Side-chain replacements in a minibinder against human trafficking protein particle complex subunit 6B

A phenylalanine near the amino terminus of trafficking protein particle complex subunit 6B sits in a hydrophobic patch, formed by helices and bordered by charged residues. A 92-residue minibinder is modelled against this patch. All structures and binding outcomes here are computed predictions, with no experiments behind them.

Target sequence: MADEALFLLLHNEMVSGVYKSAEQGEVENGRCITKLENMGFRVGQGLIERFTKDTARFKDELDIMKFICKDFWTTVFKKQIDNLRTNHQGIYVLQDNKFRLLTQMSAGKQYLEHASKYLAFTCGLIRGGLSNLGIKSIVTAEVSSMPACKFQVMIQKL

Starting binder: GKAREIAILRMIKQQLKDVVREAIEEDPDDEEEKILLKEKEKIGDDDPDSLFKTVEKGFKNAKKKKNKRIGREFLLVIFLILMFKEFIPYVN

Predicted structure:
């Protein structure tokens, strides 16, 4: 059985390591966010490649998003996305009411400024996973009400 | 530094050991899982690539047997190794 604490430890070490190696300042914070997203992108590609190798093909875009919300999320976060919404024109909103990577954070007033660095890796993970499935996307995240968050996925058509 | 890197990889190796042992308990006649356990014992504390190959074998075996629960556990270990490899440049 995989240890929930090890995932959280490794993610926290990853965030800390990226920020420790950087200069201070708002510009450097943005670069750290991009680095975390890129790390997530590469991990997402690798994970989805193995997850979906030799499996049945997805029916359509919605089927892929349901896979992300159910099978993928359960593997990584040990729960499903709580609510999936779509405008049926390529925008999807994935709601997680108790996001695992936010539950270990300090509940101080500054958590909105600090929340993005704990969401960036996961945004990359989704984008990288979709990229491996042939889908180009833009993924953003926001805190709804700590520890609830939303991931907006905008599918980019050719 | 290096001590932290080794400690994390040891923790991931322990997780692989636990998943393989669970797989053997569910199917004691599965010789491939017993071989994986022996291969895991030979992997050094600083060799994530060999560990990754061993986990992939376990995942492929679980998929062949259509064991979704064990397959997810191997997939999570794969995920942890992929994260670990991205972390290595920042361990100092």
């Amino acid at each position: 059985m995989a240890d929930e604490a090890l995932f959280l430890l490794l993610h926290n070490e990853m965030v800390s390591g990226v920020y420790k190696s950087a200069e201070q300042g708002e510009v450097e914070n943005g670069r750290c966010i991009t680095k975390l997203e890129n790390m997530g992108f590469r991990v997402g590609q690798g994970l989805i490649e193995r997850f979906t190798k030799d499996t049945a093909r997805f029916k359509d875009e919605l089927d892929i998003m349901k896979f992300i919300c159910k099978d993928f999320w359960t593997t990584v976060f040990k729960k499903q996305i709580d609510n999936l919404r779509t405008n049926h024109q390529g925008i999807y909103v994935l709601q997680d009411n108790k996001f695992r990577l936010l539950t270990q954070m300090s509940a101080g007033k500054q958590y909105l400024e600090h929340a993005s660095k704990y969401l960036a890796f996961t945004c990359g993970l989704i984008r990288g996973g979709l990229s491996n499935l042939g889908i180009k996307s833009i993924v953003t995240a926001e805190v709804s009400s700590m520890p609830a968050c939303k991931f907006q996925v905008m599918i980019q058509k050719l | 530094g290096k001590a932290r890197e080794i400690a994390i990889l040891r923790m991931i190796k322990q997780q692989l050991k636990d998943v393989v042992r669970e797989a053997i308990e569910e199917d004691p006649d599965d010789e491939e899982e017993k071989i994986l356990l022996k291969e895991k014992e030979k992997i050094g504390d600083d060799d994530p690539d060999s560990l990754f190959k061993t986990v992939e074998k376990g995942f492929k075996n679980a998929k062949k047997k259509k064991n979704k629960r064990i397959g997810r556990e191997f997939l999570l270990v794969i995920f942890l190794i992929l994260m670990f490899k991205e972390f290595i440049p920042y361990v100092n």

The binder's fourth helix covers the patch around target Phe7, flanked by its first and third helices. Each variant is made from and compared with the reference, the best design so far. Replacements carry forward only when a variant becomes the reference.

The first variant combines F79V and F84I in the fourth helix. Binder Phe79 contacts target Phe7, Val43, Leu47, Val76, Phe121 and Leu125, while binder Phe84 grazes target Leu10. With both made, predicted binding stays put. Valine keeps only Phe7 and Leu47, but isoleucine settles against Leu10, possibly offsetting the loss.

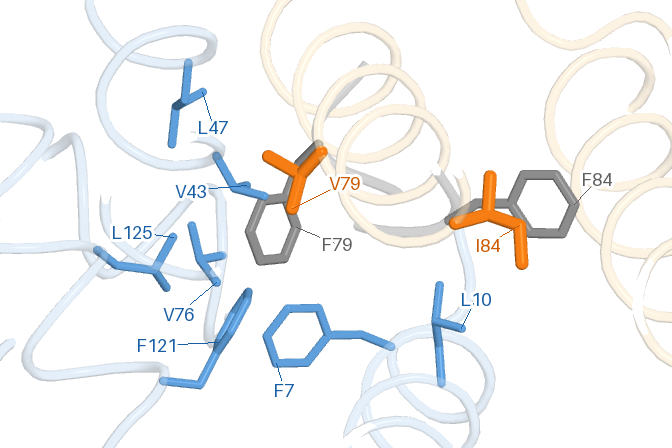
F79V and F84I (old side chains gray, new orange) among target residues (blue) including Phe7, Leu10 and Leu47. Each close-up shows one of several predicted models, with close polar atoms joined by dashes; the text goes by what most predictions agree on, which may be fewer bonds.

F87Y alters a fourth-helix ring lying against target Leu10, Glu13 and Met14. The binder bearing it is predicted to engage the target slightly more tightly, and becomes the reference. Tyrosine retains those contacts and adds a hydrogen bond to Glu13, which probably explains the gain.

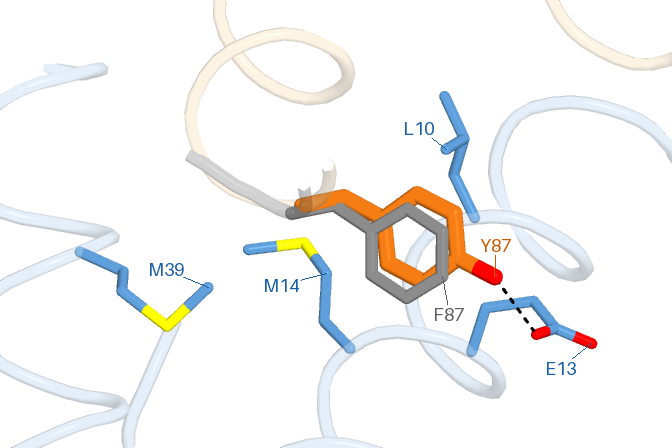
F87Y beside target Leu10, Glu13 and Met14.

R4H and M11I fall in the first helix, where Arg4 forms a salt bridge with target Glu13 and Met11 touches target Leu6 and Leu9. This variant is expected to bind more weakly than the reference. Histidine scarcely reaches Glu13 and isoleucine keeps only Leu6, so both may be too short.

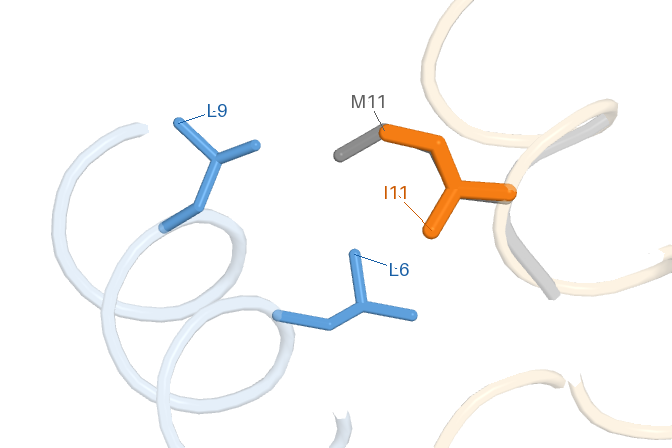
M11I beside target Leu6 and Leu9.

I8V and L80F replace first-helix Ile8, which rests on target Leu10, and fourth-helix Leu80, which meets target Leu6 and Phe7. Once they are made, the modelled interaction is severely undermined. The binder can no longer be placed reliably, so contacts offer no explanation, although crowding by the larger ring is conceivable.

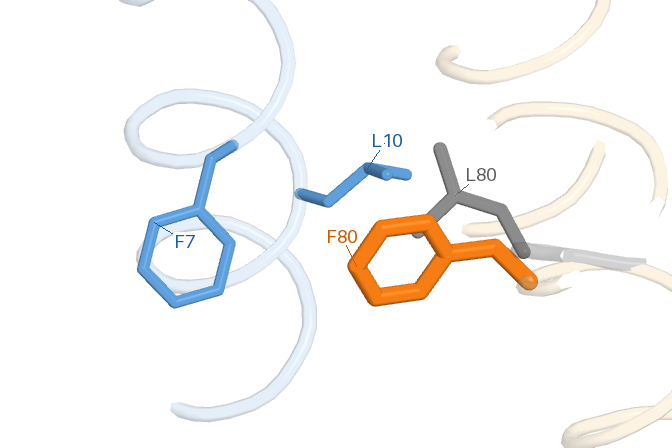
L80F near target Phe7 and Leu10, with the old binder laid onto the new pose.

E86L replaces a fourth-helix glutamate that touches target Met39 and forms a salt bridge with target Arg42. The variant's affinity is estimated to be lower than that of the reference. Leucine still touches both residues but cannot pair with the arginine, suggesting that the charge matters.

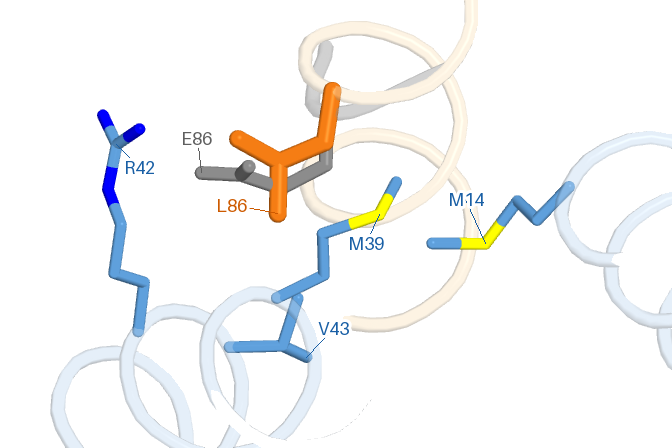
E86L beside target Met39 and Arg42.

I8Y changes the binder's contact with target Leu10, and L75Q changes a fourth-helix leucine nestled against target Leu47, Phe51 and Thr75. If both are made, predicted binding goes down. Tyrosine reaches target Leu9, Leu10 and Glu13, hydrogen bonding to the last, while glutamine bonds to Thr75 but leaves Leu47. The polar bonds may not repay the lost hydrophobic packing, though either replacement could be responsible.

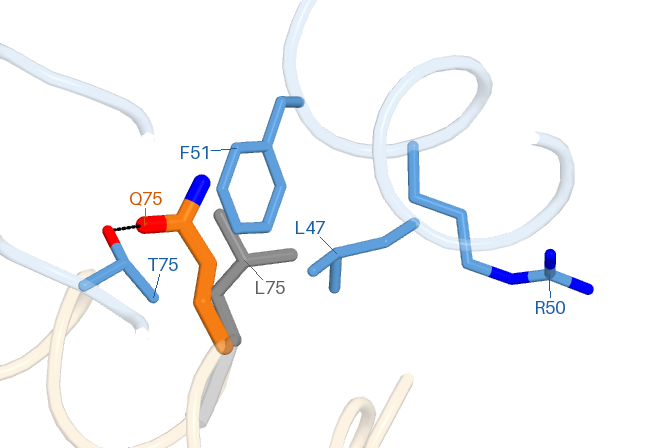
L75Q among target Leu47, Phe51 and Thr75.

F52L and F84Y involve third-helix Phe52, which leans on target Arg50, and binder Phe84, at the fringe of target Leu10. The binder bearing them is predicted to hold slightly more tightly, and becomes the reference. Neither new side chain makes much contact, so the cause is unclear. Small shifts may help, since binder Glu56 now lies against target Arg50 and binder Leu82 against target Leu47.

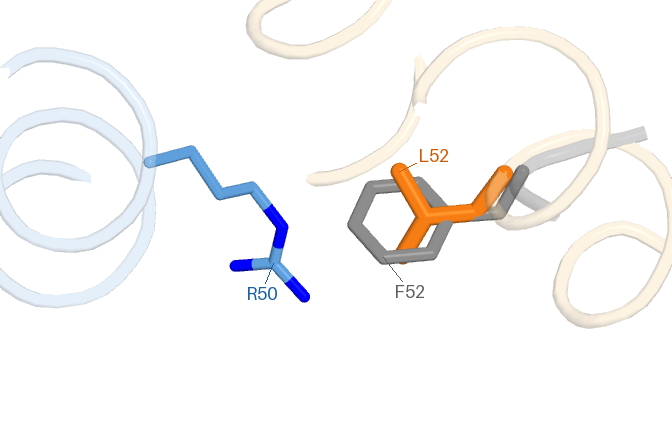
F52L beside target Arg50.

I8R and F79Y replace the isoleucine on target Leu10 and the ring in the hydrophobic pocket beside target Phe7. Weaker binding than the reference is expected. Arginine leaves Leu10, and the first helix loses its Arg4 salt bridge and Met11 packing, while tyrosine misses target Phe121. Either a disturbed helix or a hydroxyl in nonpolar surroundings could be the cause.

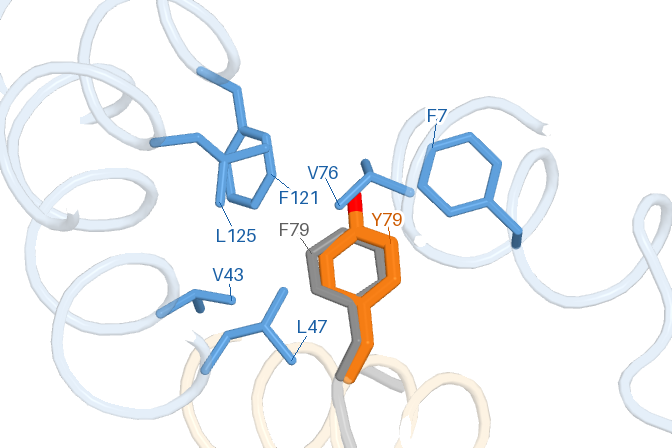
F79Y among target Phe7, Val43, Phe121 and Leu125.

R72T and L80H lie in the fourth helix, where Arg72 touches target Thr74 and Thr75, and Leu80 touches target Leu6 and Phe7. Once they are made, the computed interaction is weakened. Threonine keeps only Thr75. Histidine adds contact with target Leu10 and a hydrogen bond to the backbone of target Asp3, but burying its polar ring may cost more than these return.

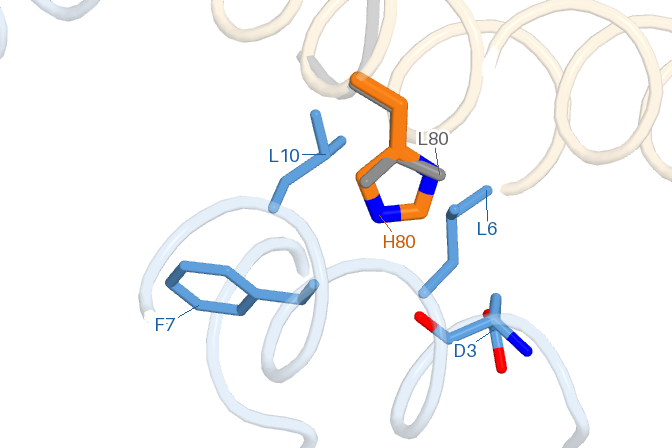
L80H among target Asp3, Leu6, Phe7 and Leu10.

I8S and L80I change the binder residues covering target Leu10, Leu6 and Phe7. Affinity is estimated to fall below that of the reference. The new isoleucine retains Leu6 and Phe7, whereas serine hardly reaches Leu10. Lost packing there is a plausible cause, though the altered branching at position 80 may contribute.

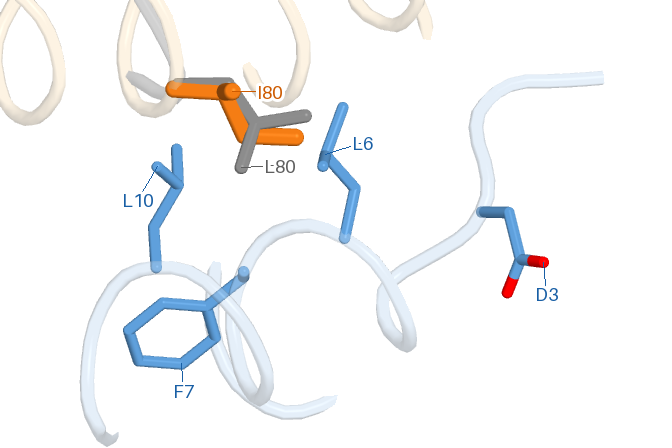
L80I beside target Leu6, Phe7 and Leu10.

R4Y replaces the arginine paired with target Glu13, and L82S a fourth-helix leucine spanning target Val43, Gly46 and Leu47. With both made, predicted binding holds steady. Tyrosine rests against Glu13 without a salt bridge, and serine keeps only Val43. New first-helix contacts, including binder Ile12 with target Leu6, may compensate.

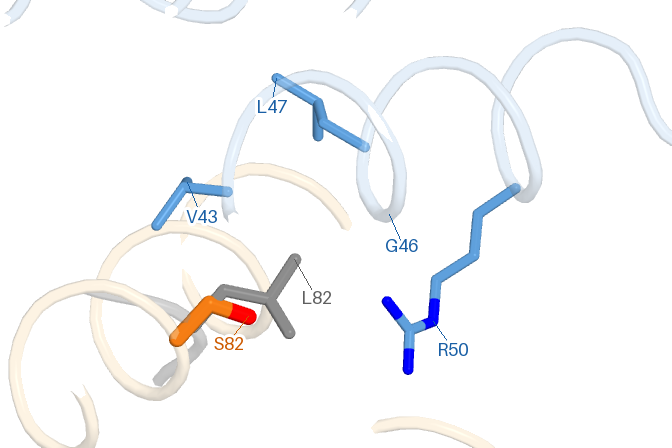
L82S beside target Val43, Gly46 and Leu47.

Y87W and Y90L sit near the end of the fourth helix. Tyr87 contacts target Leu10, Glu13 and Met14, and Tyr90 contacts target Gly17, Val18 and Met39. The binder bearing both is modelled to engage slightly more tightly, and becomes the reference. Tryptophan keeps the same neighbors without the hydrogen bond to Glu13, and leucine adds Met14. Better hydrophobic fit may outweigh the lost bond, but the two contributions cannot be separated.

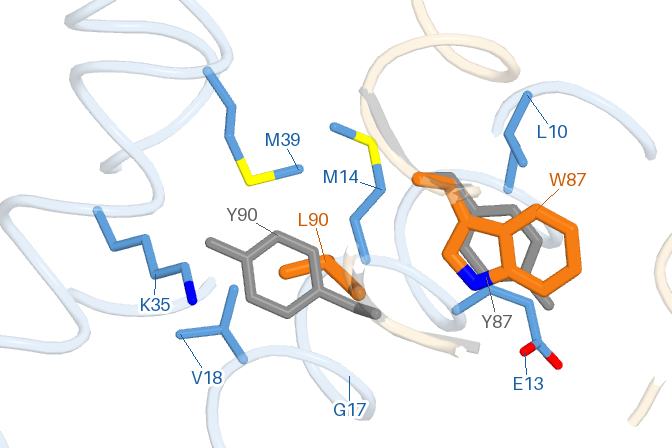
Y87W and Y90L among target Glu13, Met14, Val18 and Met39.

K40I and L76F replace second-helix Lys40, which has no lasting target contact, and fourth-helix Leu76, which touches target Asp3. This variant is expected to bind more strongly, and becomes the reference. Ile40 also lacks steady contact, while Phe76 meets target Phe7, Val76 and Lys78. The ring plausibly extends the hydrophobic interface, although it is not tested alone.

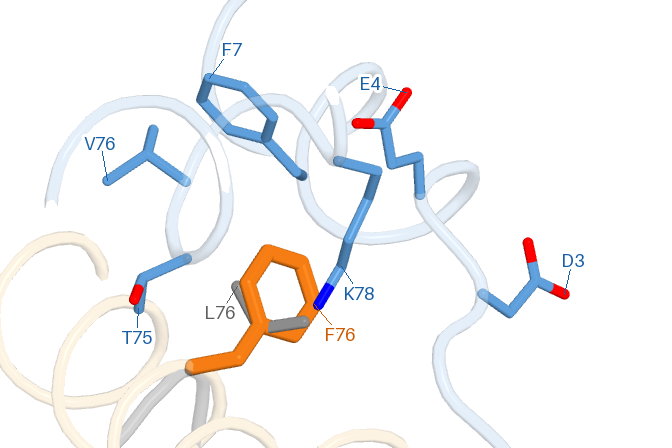
L76F among target Asp3, Phe7, Val76 and Lys78.

Q15M and E73L alter first-helix Gln15 and fourth-helix Glu73, both of which only brush the target's amino terminus. Once they are made, the predicted interaction is preserved. Methionine lies against target Asp3 and Leu6, and leucine skims target Lys78. Binder Ile12 loses its hold on Leu6, so one contact may simply replace another.

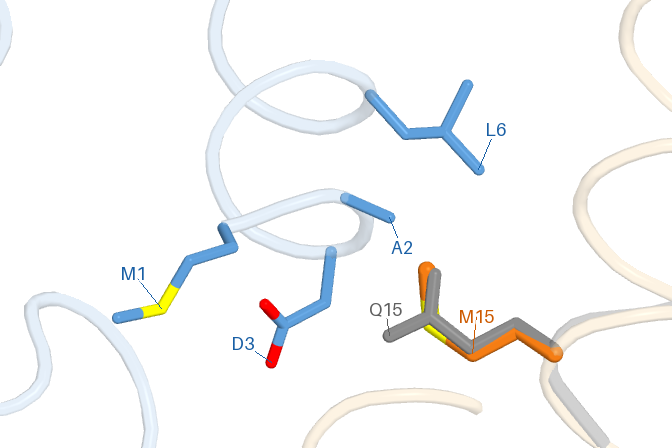
Q15M beside target Asp3 and Leu6.

E73F alone replaces the same glutamate, which lies loosely by target Met1 and Ala2. Estimated affinity is close to that of the reference. The ring contacts Met1, but this probably mobile chain end seems to offer little.

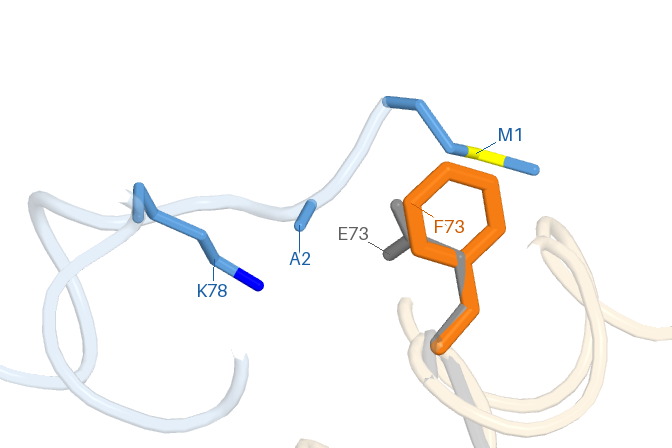
E73F near target Met1, Ala2 and Lys78.

F76W changes the ring on target Phe7, Val76 and Lys78, and L82Y the leucine on target Val43, Gly46 and Leu47. If both are made, predicted binding stays about the same. Tryptophan adds target Ala2, and tyrosine trades Leu47 for a hydrogen bond to target Arg50. Binder Leu75 and Ile78 lose contact with that arginine, perhaps cancelling any gain.

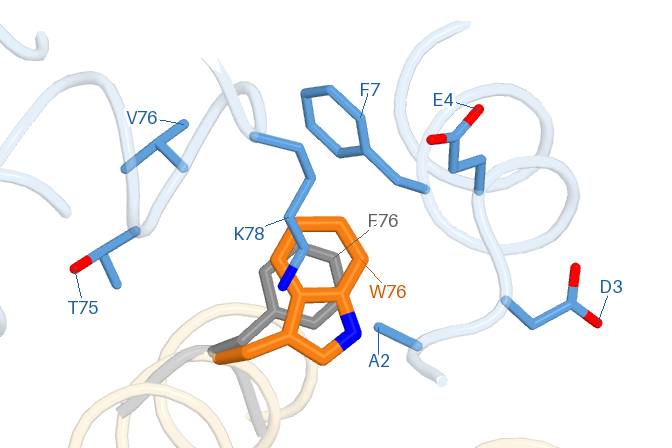
F76W among target Ala2, Phe7, Val76 and Lys78.

F76H and F79L replace two binder rings that share target Phe7 and Val76. The binder bearing them is predicted to engage about as tightly as the reference. Histidine keeps target Phe7 and Lys78 and hydrogen bonds to the backbone of target Thr75. Leucine retains target Phe7, Leu47 and Val76, apparently enough of the pocket in this setting.

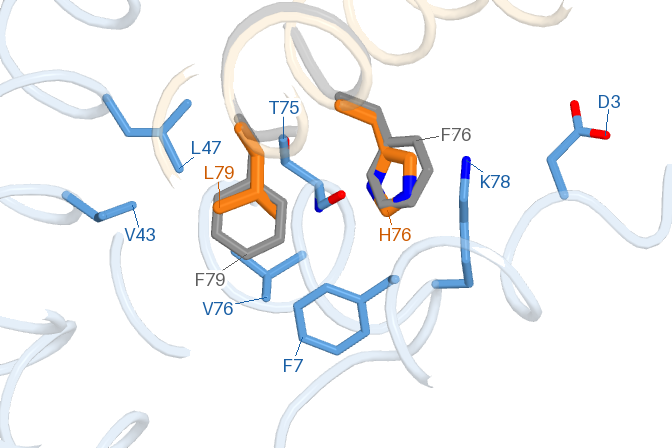
F76H and F79L among target Phe7, Leu47, Thr75 and Val76.

The best design overall carries K40I, F52L, L76F, F84Y, F87W and Y90L. It ranks far above the start in predicted binding, and its interface is modelled with confidence.

Final binder: GKAREIAILRMIKQQLKDVVREAIEEDPDDEEEKILLKEIEKIGDDDPDSLLKTVEKGFKNAKKKKNKRIGREFLFVIFLILMYKEWIPLVN

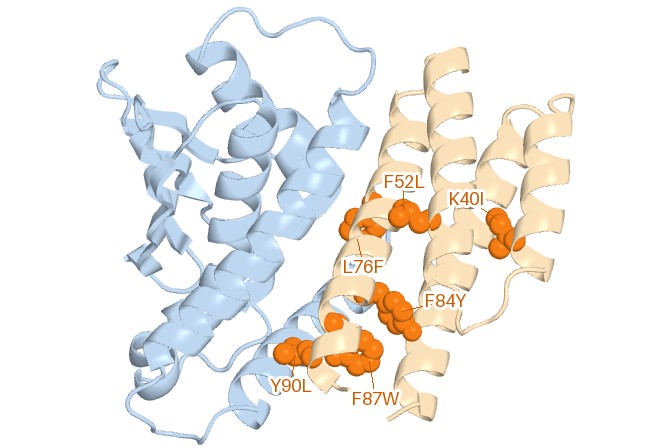
The final complex, with the target pale blue, the binder pale orange and side chains differing from the start as orange spheres.

The predictions favor a hydrophobic face along the binder's fourth helix. Binder Leu75, Phe76, Phe79, Leu80 and Met83 cover the patch around target Phe7 and Leu47, while binder Trp87 and Leu90 flank target Met14. At the border, they favor an acidic side chain at binder position 86, opposite target Arg42. From the first helix, nonpolar Ile8 and Met11 cover target Leu10 and Leu6.

Within the combinations tried, binder position 76 accepts several aromatic rings, position 79 accepts smaller nonpolar residues, and positions 73 and 82 are permissive. The predictions argue against removing the charge of Glu86. Less certainly, because these replacements come only in pairs, they also disfavor replacing Ile8 or Leu80, shortening Arg4 and Met11 together, and adding polar groups at binder positions 75 or 79.